Student: How can a nanobody grip a site on flavin mononucleotide-binding protein where oily side chains lie among lysines, glutamates and glutamines?

The target: MSTIADLELVKCTGLLTDNYVGHLAYIANNEPHVVPSTYFFDQDEKSILCFASNGHRINALRKCNTVSFQVDSIKSFRNWQSVQVHGTFQELTGDCAKLCLKRFAEGVQRTIDHENAERPHFLSHFSGKLQEAEMPVVYRIAVSKITGKSVRDFT

The starting binder: EVQLLESGGGLVQPGGSLRLSCAASGRTSSIAPMGWFRQAPGKGREFVATIRWSDGSTYYGDSVKGRFTISRDNSKNTAYLQMNSLRAEDTAVYYCAANPYSLFFYGLEFLYDYWGQGTQVTVSS

This is the structural model for those sequences.
Amino acid sequence: MSTIADLELVKCTGLLTDNYVGHLAYIANNEPHVVPSTYFFDQDEKSILCFASNGHRINALRKCNTVSFQVDSIKSFRNWQSVQVHGTFQELTGDCAKLCLKRFAEGVQRTIDHENAERPHFLSHFSGKLQEAEMPVVYRIAVSKITGKSVRDFT
Amino acid sequence: EVQLLESGGGLVQPGGSLRLSCAASGRTSSIAPMGWFRQAPGKGREFVATIRWSDGSTYYGDSVKGRFTISRDNSKNTAYLQMNSLRAEDTAVYYCAANPYSLFFYGLEFLYDYWGQGTQVTVSS
Repeated sequence: MSTIADLELVKCTGLLTDNYVGHLAYIANNEPHVVPSTYFFDQDEKSILCFASNGHRINALRKCNTVSFQVDSIKSFRNWQSVQVHGTFQELTGDCAKLCLKRFAEGVQRTIDHENAERPHFLSHFSGKLQEAEMPVVYRIAVSKITGKSVRDFT
Repeated sequence: EVQLLESGGGLVQPGGSLRLSCAASGRTSSIAPMGWFRQAPGKGREFVATIRWSDGSTYYGDSVKGRFTISRDNSKNTAYLQMNSLRAEDTAVYYCAANPYSLFFYGLEFLYDYWGQGTQVTVSS
């Protein structure tokens, strides 16, 4: 018999570090919304670096900055882990946005390279459309709480 | 430290072709994407093309798609930009650029760490 149990913090941060696609939850017009997002977990700054195009999502995040972010590893019904991050949206501008976008790009690339070197033939996650010459809206999620769950067998 | 040297610029008539080269030297194991930006007089730098060194993936700016082709020669640590169907608006100084990481947002110049001195391309009748 399997049960769902709490995932230790070190394993939660490990799952966040080993991935670069997750799900952003936010509020718009008093409704919850969930979208896939490419991210980089900056453990030293306790933040999740993200980007987006201008549009309805960013406008909603500016109005209500309370967010959640979810990442998982689901291999089967009996073998999965899930992490939820609670935090706040913070839009970055100017030189701070450029620096954080550089950290994001470098961090995601290192994660992709690590997966390719250790697990050949893993499909990389796809982000949304890349903007070749256009600066995106750069933001971070300032982390307030991290929790996780996994499947545990009774023995 | 990586040094980049462009060559192949010059004067060409509209509709003509030109091939640029960018040779990398020094610590070349520190190169992942390598590509081209250009700067017309009085304008900012514009992304032209990039190639990822590891697998040869290519990316192009919208203004040059279908006319320009970027390629590489790993044995010479050299990237090439084949420019066909040249137009007057292609007149610019062309800069080779490289970065130790293969990045998203390949068109953002501030993400590139290494730059050449530039080579002039002039398209004029």

Tutor: Burying oily surface generally pays, while burying polar groups without partners costs. All structures and outcomes here are computed predictions, not measurements. Numbering is sequential along each chain, with no antibody scheme.

Student: What happens to binding in the first round, L108F/L111V?

Tutor: It likely goes far down. In the binder's CDR3 loop, Leu108 rests on target Met135 and Leu111 on target Lys102. The variant cannot be placed reliably, so contacts cannot say which substitution hurts. The starting design remains the parent, our best so far.

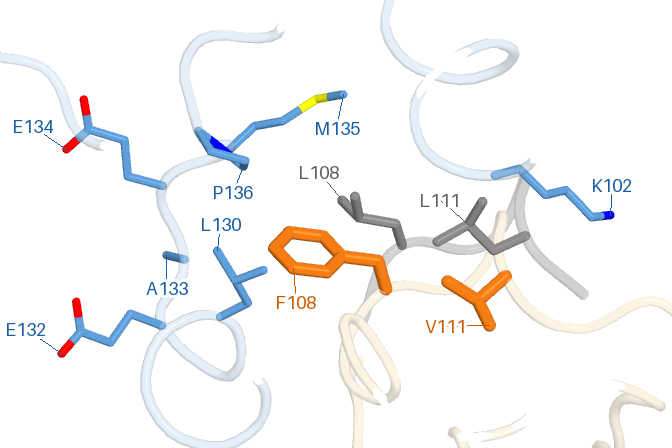
L108F/L111V near target Lys102 and Met135, with old side chains gray, new ones orange and target residues blue. These views use one predicted model apiece and draw its polar contacts as dashes; the text counts only contacts that most of the models share.

Student: Is Y106F/L108V good or bad news?

Tutor: Bad news for predicted binding. Binder position 106 exchanges a glancing touch on target Glu132 for packing against Gln131, but Val108 loses target Met135 and only grazes Ala133 and Glu134. Valine may be too short, though its effect isn't isolated.

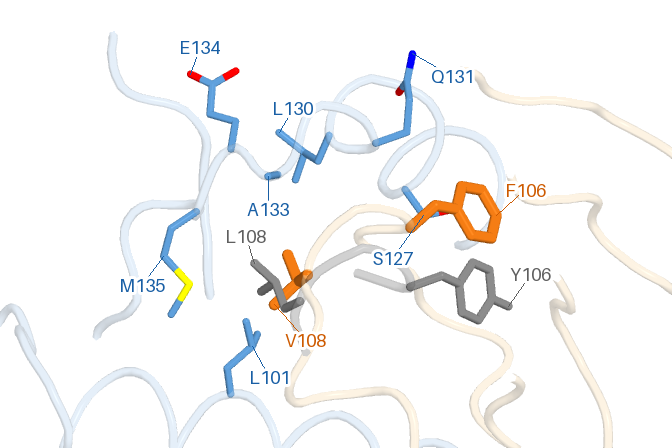
Y106F/L108V beside target Gln131, Ala133, Glu134 and Met135.

Student: Up, down or flat after Y101I/F110L?

Tutor: Down, as modelled. Binder position 101 moves from target Glu106 to Gln109, while position 110 keeps target Lys98 and trades Met135 for Lys102. Neighbours gain some packing, which apparently cannot make up for two lost aromatic rings.

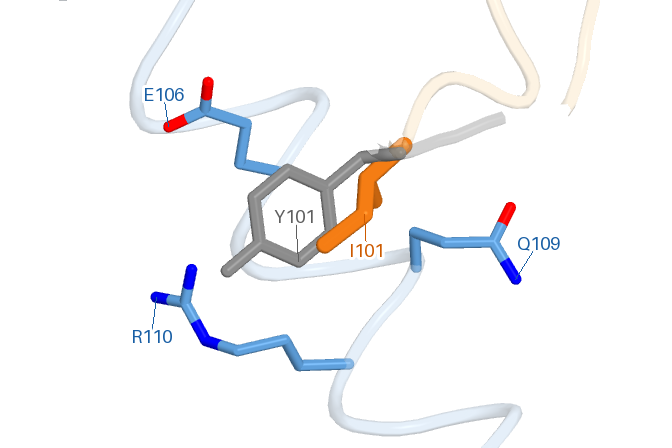
Y101I with target Glu106, Gln109 and Arg110.

Student: Would A32R/Y106P bind any differently from the parent?

Tutor: Yes, more strongly by prediction, and it becomes the parent. In CDR1, Ala32 has no stable partner, whereas Arg32 forms a salt bridge with target Asp113. Binder Pro106 settles against target Glu132, and the backbone of binder Phe104 gains a hydrogen bond to target Ser127. Charge pairing, a stiffer loop or both could explain it.

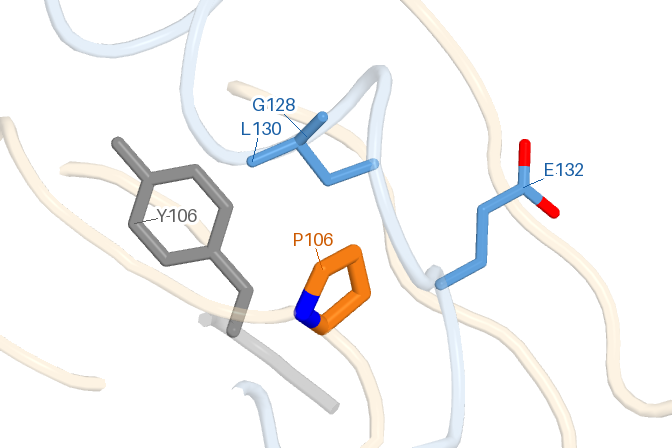
Y106P against target Gly128, Leu130 and Glu132.

Student: Any binding penalty or bonus from D113S in the binder?

Tutor: Essentially neither is predicted, so the parent keeps its Asp113. Serine loses the salt bridge to target Lys102, and a few other contacts go, while binder Tyr101 gains a hydrogen bond to target Glu106. Perhaps that compensates, or the bridge is worth little.

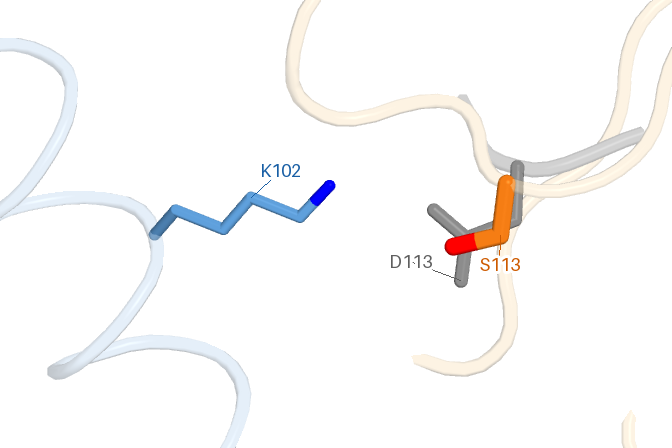
Binder D113S beside target Lys102.

Student: What happens when the binder carries Y59V/L111A?

Tutor: Binding probably deteriorates sharply. Tyr59 in CDR2 lies against target Gly128 and Glu132, but valine only skims Leu130 and Gln131. Binder Ala111 loses leucine's contact with target Lys102, and the binder shifts. Both smaller side chains give up packing, so either could be responsible.

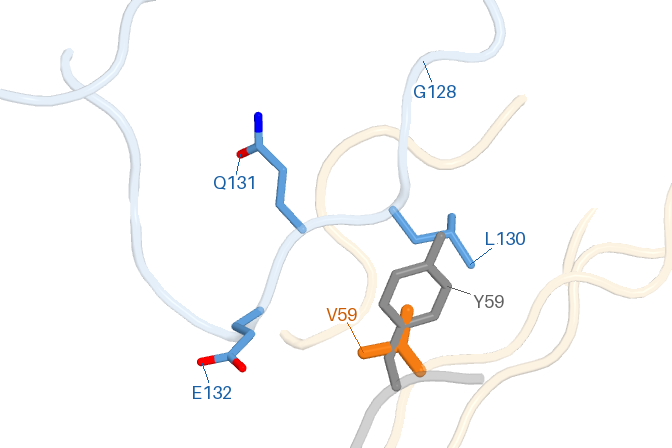
Y59V near target Gly128, Leu130, Gln131 and Glu132.

Student: What happens to binding in the F105S variant?

Tutor: It likely drops a long way. Binder Phe105 nestles against target Phe51, Leu101, Ser127 and Pro136, while serine merely brushes Gln131, Glu132 and Glu134. This lone substitution suggests that nonpolar bulk matters here.

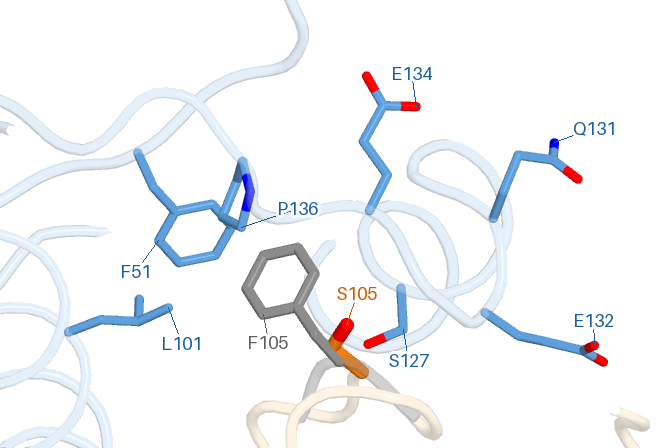
F105S amid target Phe51, Leu101, Glu132 and Pro136.

Student: Is P33A/S54V good or bad news?

Tutor: Good news for predicted binding, and both substitutions join the parent. Neither binder position, in CDR1 and CDR2 respectively, holds a steady contact with the target before or after, so contacts don't explain the gain.

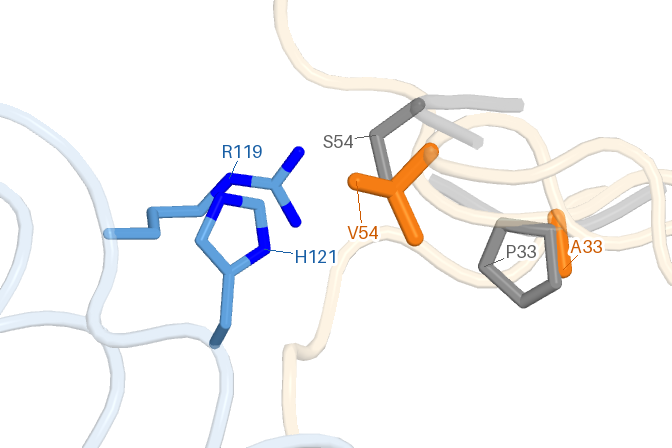
P33A/S54V with target Arg119 and His121.

Student: Up, down or flat after F105I?

Tutor: Up, in the prediction, giving a new parent. Binder Ile105 keeps target Pro136 but leaves Phe51, Leu101 and Leu130 for Glu132 and Glu134. The binder resettles: its Arg52 hydrogen-bonds to target Gln131, its Leu103 reaches target Leu130, and its Phe104 bonds to that leucine backbone to backbone. Unlike serine, isoleucine stays oily, and its shape may permit this closer fit.

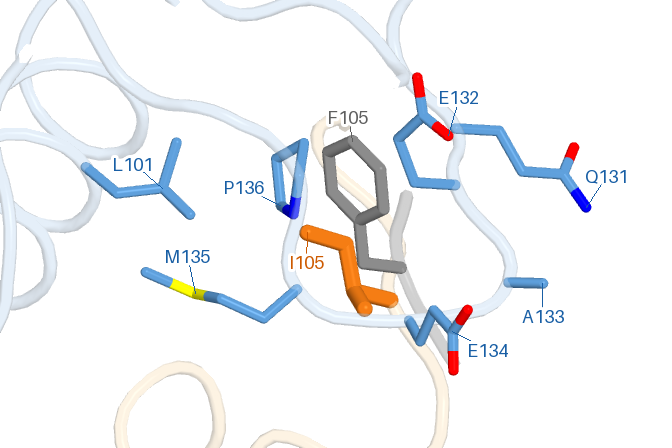
F105I among target Leu101, Glu132, Glu134 and Pro136.

Student: Would P100S/Y101R bind any differently?

Tutor: Yes, it is expected to bind far more weakly. Binder Pro100 only grazes target Gln109, but Tyr101 spreads over the target helix at Lys102, Ala105, Glu106 and Gln109. No dependable placement emerges for the variant. Losing the ring's packing or proline's rigidity could be the cause.

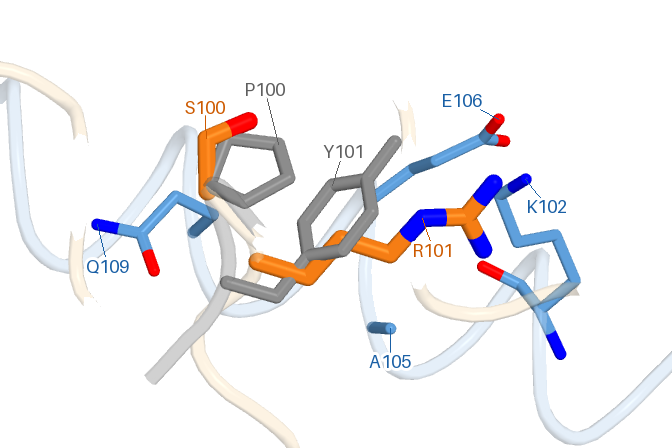
P100S/Y101R laid onto the parent's pose, by target Lys102, Ala105, Glu106 and Gln109.

Student: Any penalty or bonus from L103T?

Tutor: A large predicted penalty. Binder Leu103 sits in a hydrophobic cluster of target Phe51, Leu101, Phe104, Ala105 and Leu130. Threonine instead lies by target Lys102 and hydrogen-bonds to Glu106. The binder moves, losing its backbone bonds to target Leu130 and Glu132. One new polar bond seems a poor exchange for an oily anchor.

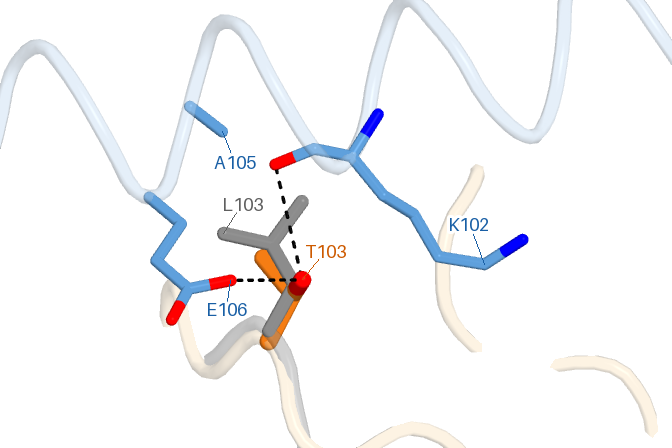
L103T, with the parent laid onto the new pose, by target Lys102, Ala105 and Glu106.

Student: What happens when the binder carries I105D?

Tutor: Binding probably deteriorates severely. Binder Ile105 lies against target Glu132, Glu134 and Pro136, whereas the variant has no trustworthy placement. Aspartate would plausibly be repelled by those glutamates, and like serine it offers little nonpolar surface.

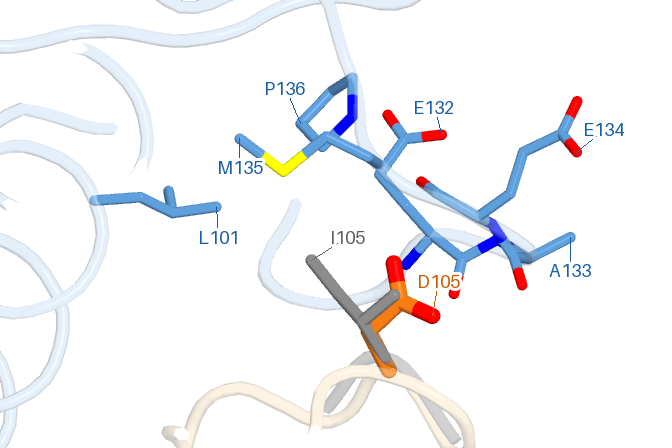
I105D laid onto the parent's pose, near target Glu132, Glu134 and Pro136.

Student: What happens to binding in the Y59L/F110Y round?

Tutor: It likely falls steeply. Binder Leu59 cannot make tyrosine's hydrogen bond to target Gln131. Binder Tyr110 retains target Lys98 and a backbone hydrogen bond to Lys102, but stops packing against Leu101 and Lys102. The lost bond or the added hydroxyl could each matter.

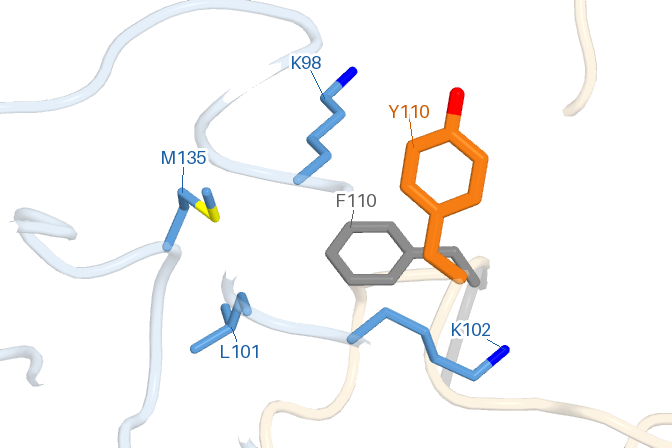
F110Y beside target Lys98, Leu101, Lys102 and Met135.

Student: Is Y59L/P106V good or bad news?

Tutor: Bad news, as computed. Binder Leu59 finds target Glu132 and Ala133, while position 106 moves from target Ala133 to Leu130. The binder shifts, and target Gln131 loses its hydrogen bonds from binder positions 52 and 59. That may be the cost, though proline's removal is a second suspect.

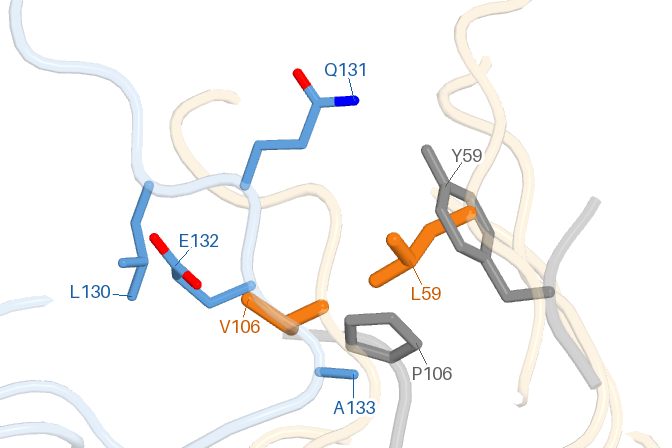
Y59L/P106V along target Leu130, Gln131, Glu132 and Ala133.

Student: Up, down or flat after R32K?

Tutor: About flat, by prediction, so Arg32 stays in the parent. Lysine keeps the positive charge but loses the salt bridge to target Asp113 and most contact with Gln109. That cautions against crediting this bridge alone for the A32R/Y106P gain.

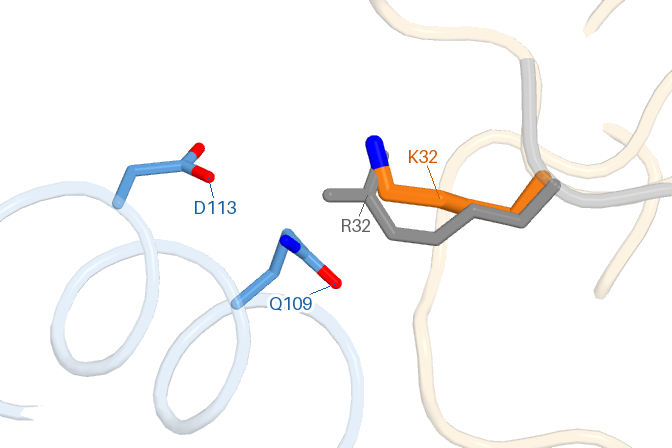
R32K near target Gln109 and Asp113.

Student: Would Y59Q/L103Y bind any differently from the parent?

Tutor: Yes, far more weakly in the model. Binder Tyr103 lies outside the hydrophobic cluster, against target Pro120 and Leu123, and binder Gln59 lacks the bond to target Gln131. The binder shifts and loses its backbone pairing. Tyrosine may be too large or polar for leucine's niche, but the substitutions aren't separated.

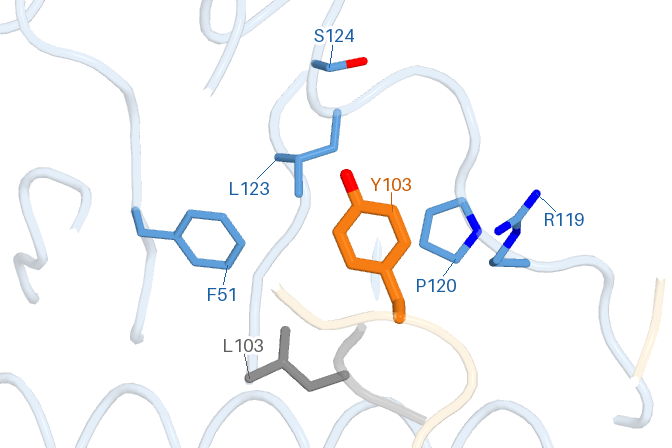
L103Y, with the parent laid onto the new pose, near target Phe51, Pro120 and Leu123.

Student: Which design comes out best?

Tutor: The one carrying A32R/P33A/S54V/F105I/Y106P, predicted to bind far better than the start, with a confidently modelled interface.

Its sequence: EVQLLESGGGLVQPGGSLRLSCAASGRTSSIRAMGWFRQAPGKGREFVATIRWVDGSTYYGDSVKGRFTISRDNSKNTAYLQMNSLRAEDTAVYYCAANPYSLFIPGLEFLYDYWGQGTQVTVSS

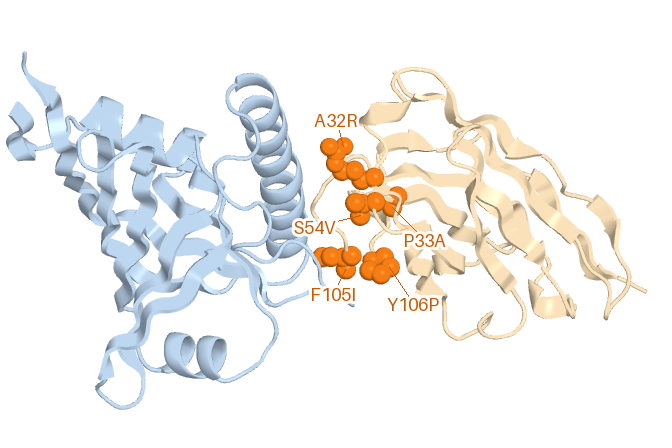
The final complex, with the target pale blue, the binder pale orange and side chains that differ from the start as orange spheres.

Student: So what does this target want from a binder?

Tutor: The predictions favor a hydrophobic CDR3 edged with hydrogen bonds. Binder Leu103 fills the cluster around target Phe51, and position 105 needs a nonpolar side chain, preferably isoleucine. Between them, the backbone of binder Phe104 pairs with target Leu130 and Glu132.

With less certainty, since these positions change only in pairs, they favor the binder's aromatic Tyr101 and Phe110 on the target helix, Pro106 and Leu108 along the target loop, leucine at 111, and Tyr59 bonding to target Gln131. The salt bridges from binder Arg32 and Asp113 each look dispensable. Avoid polar side chains at binder positions 103 and 105, including a negative charge beside the target's glutamates, and changes that disturb the backbone pairing.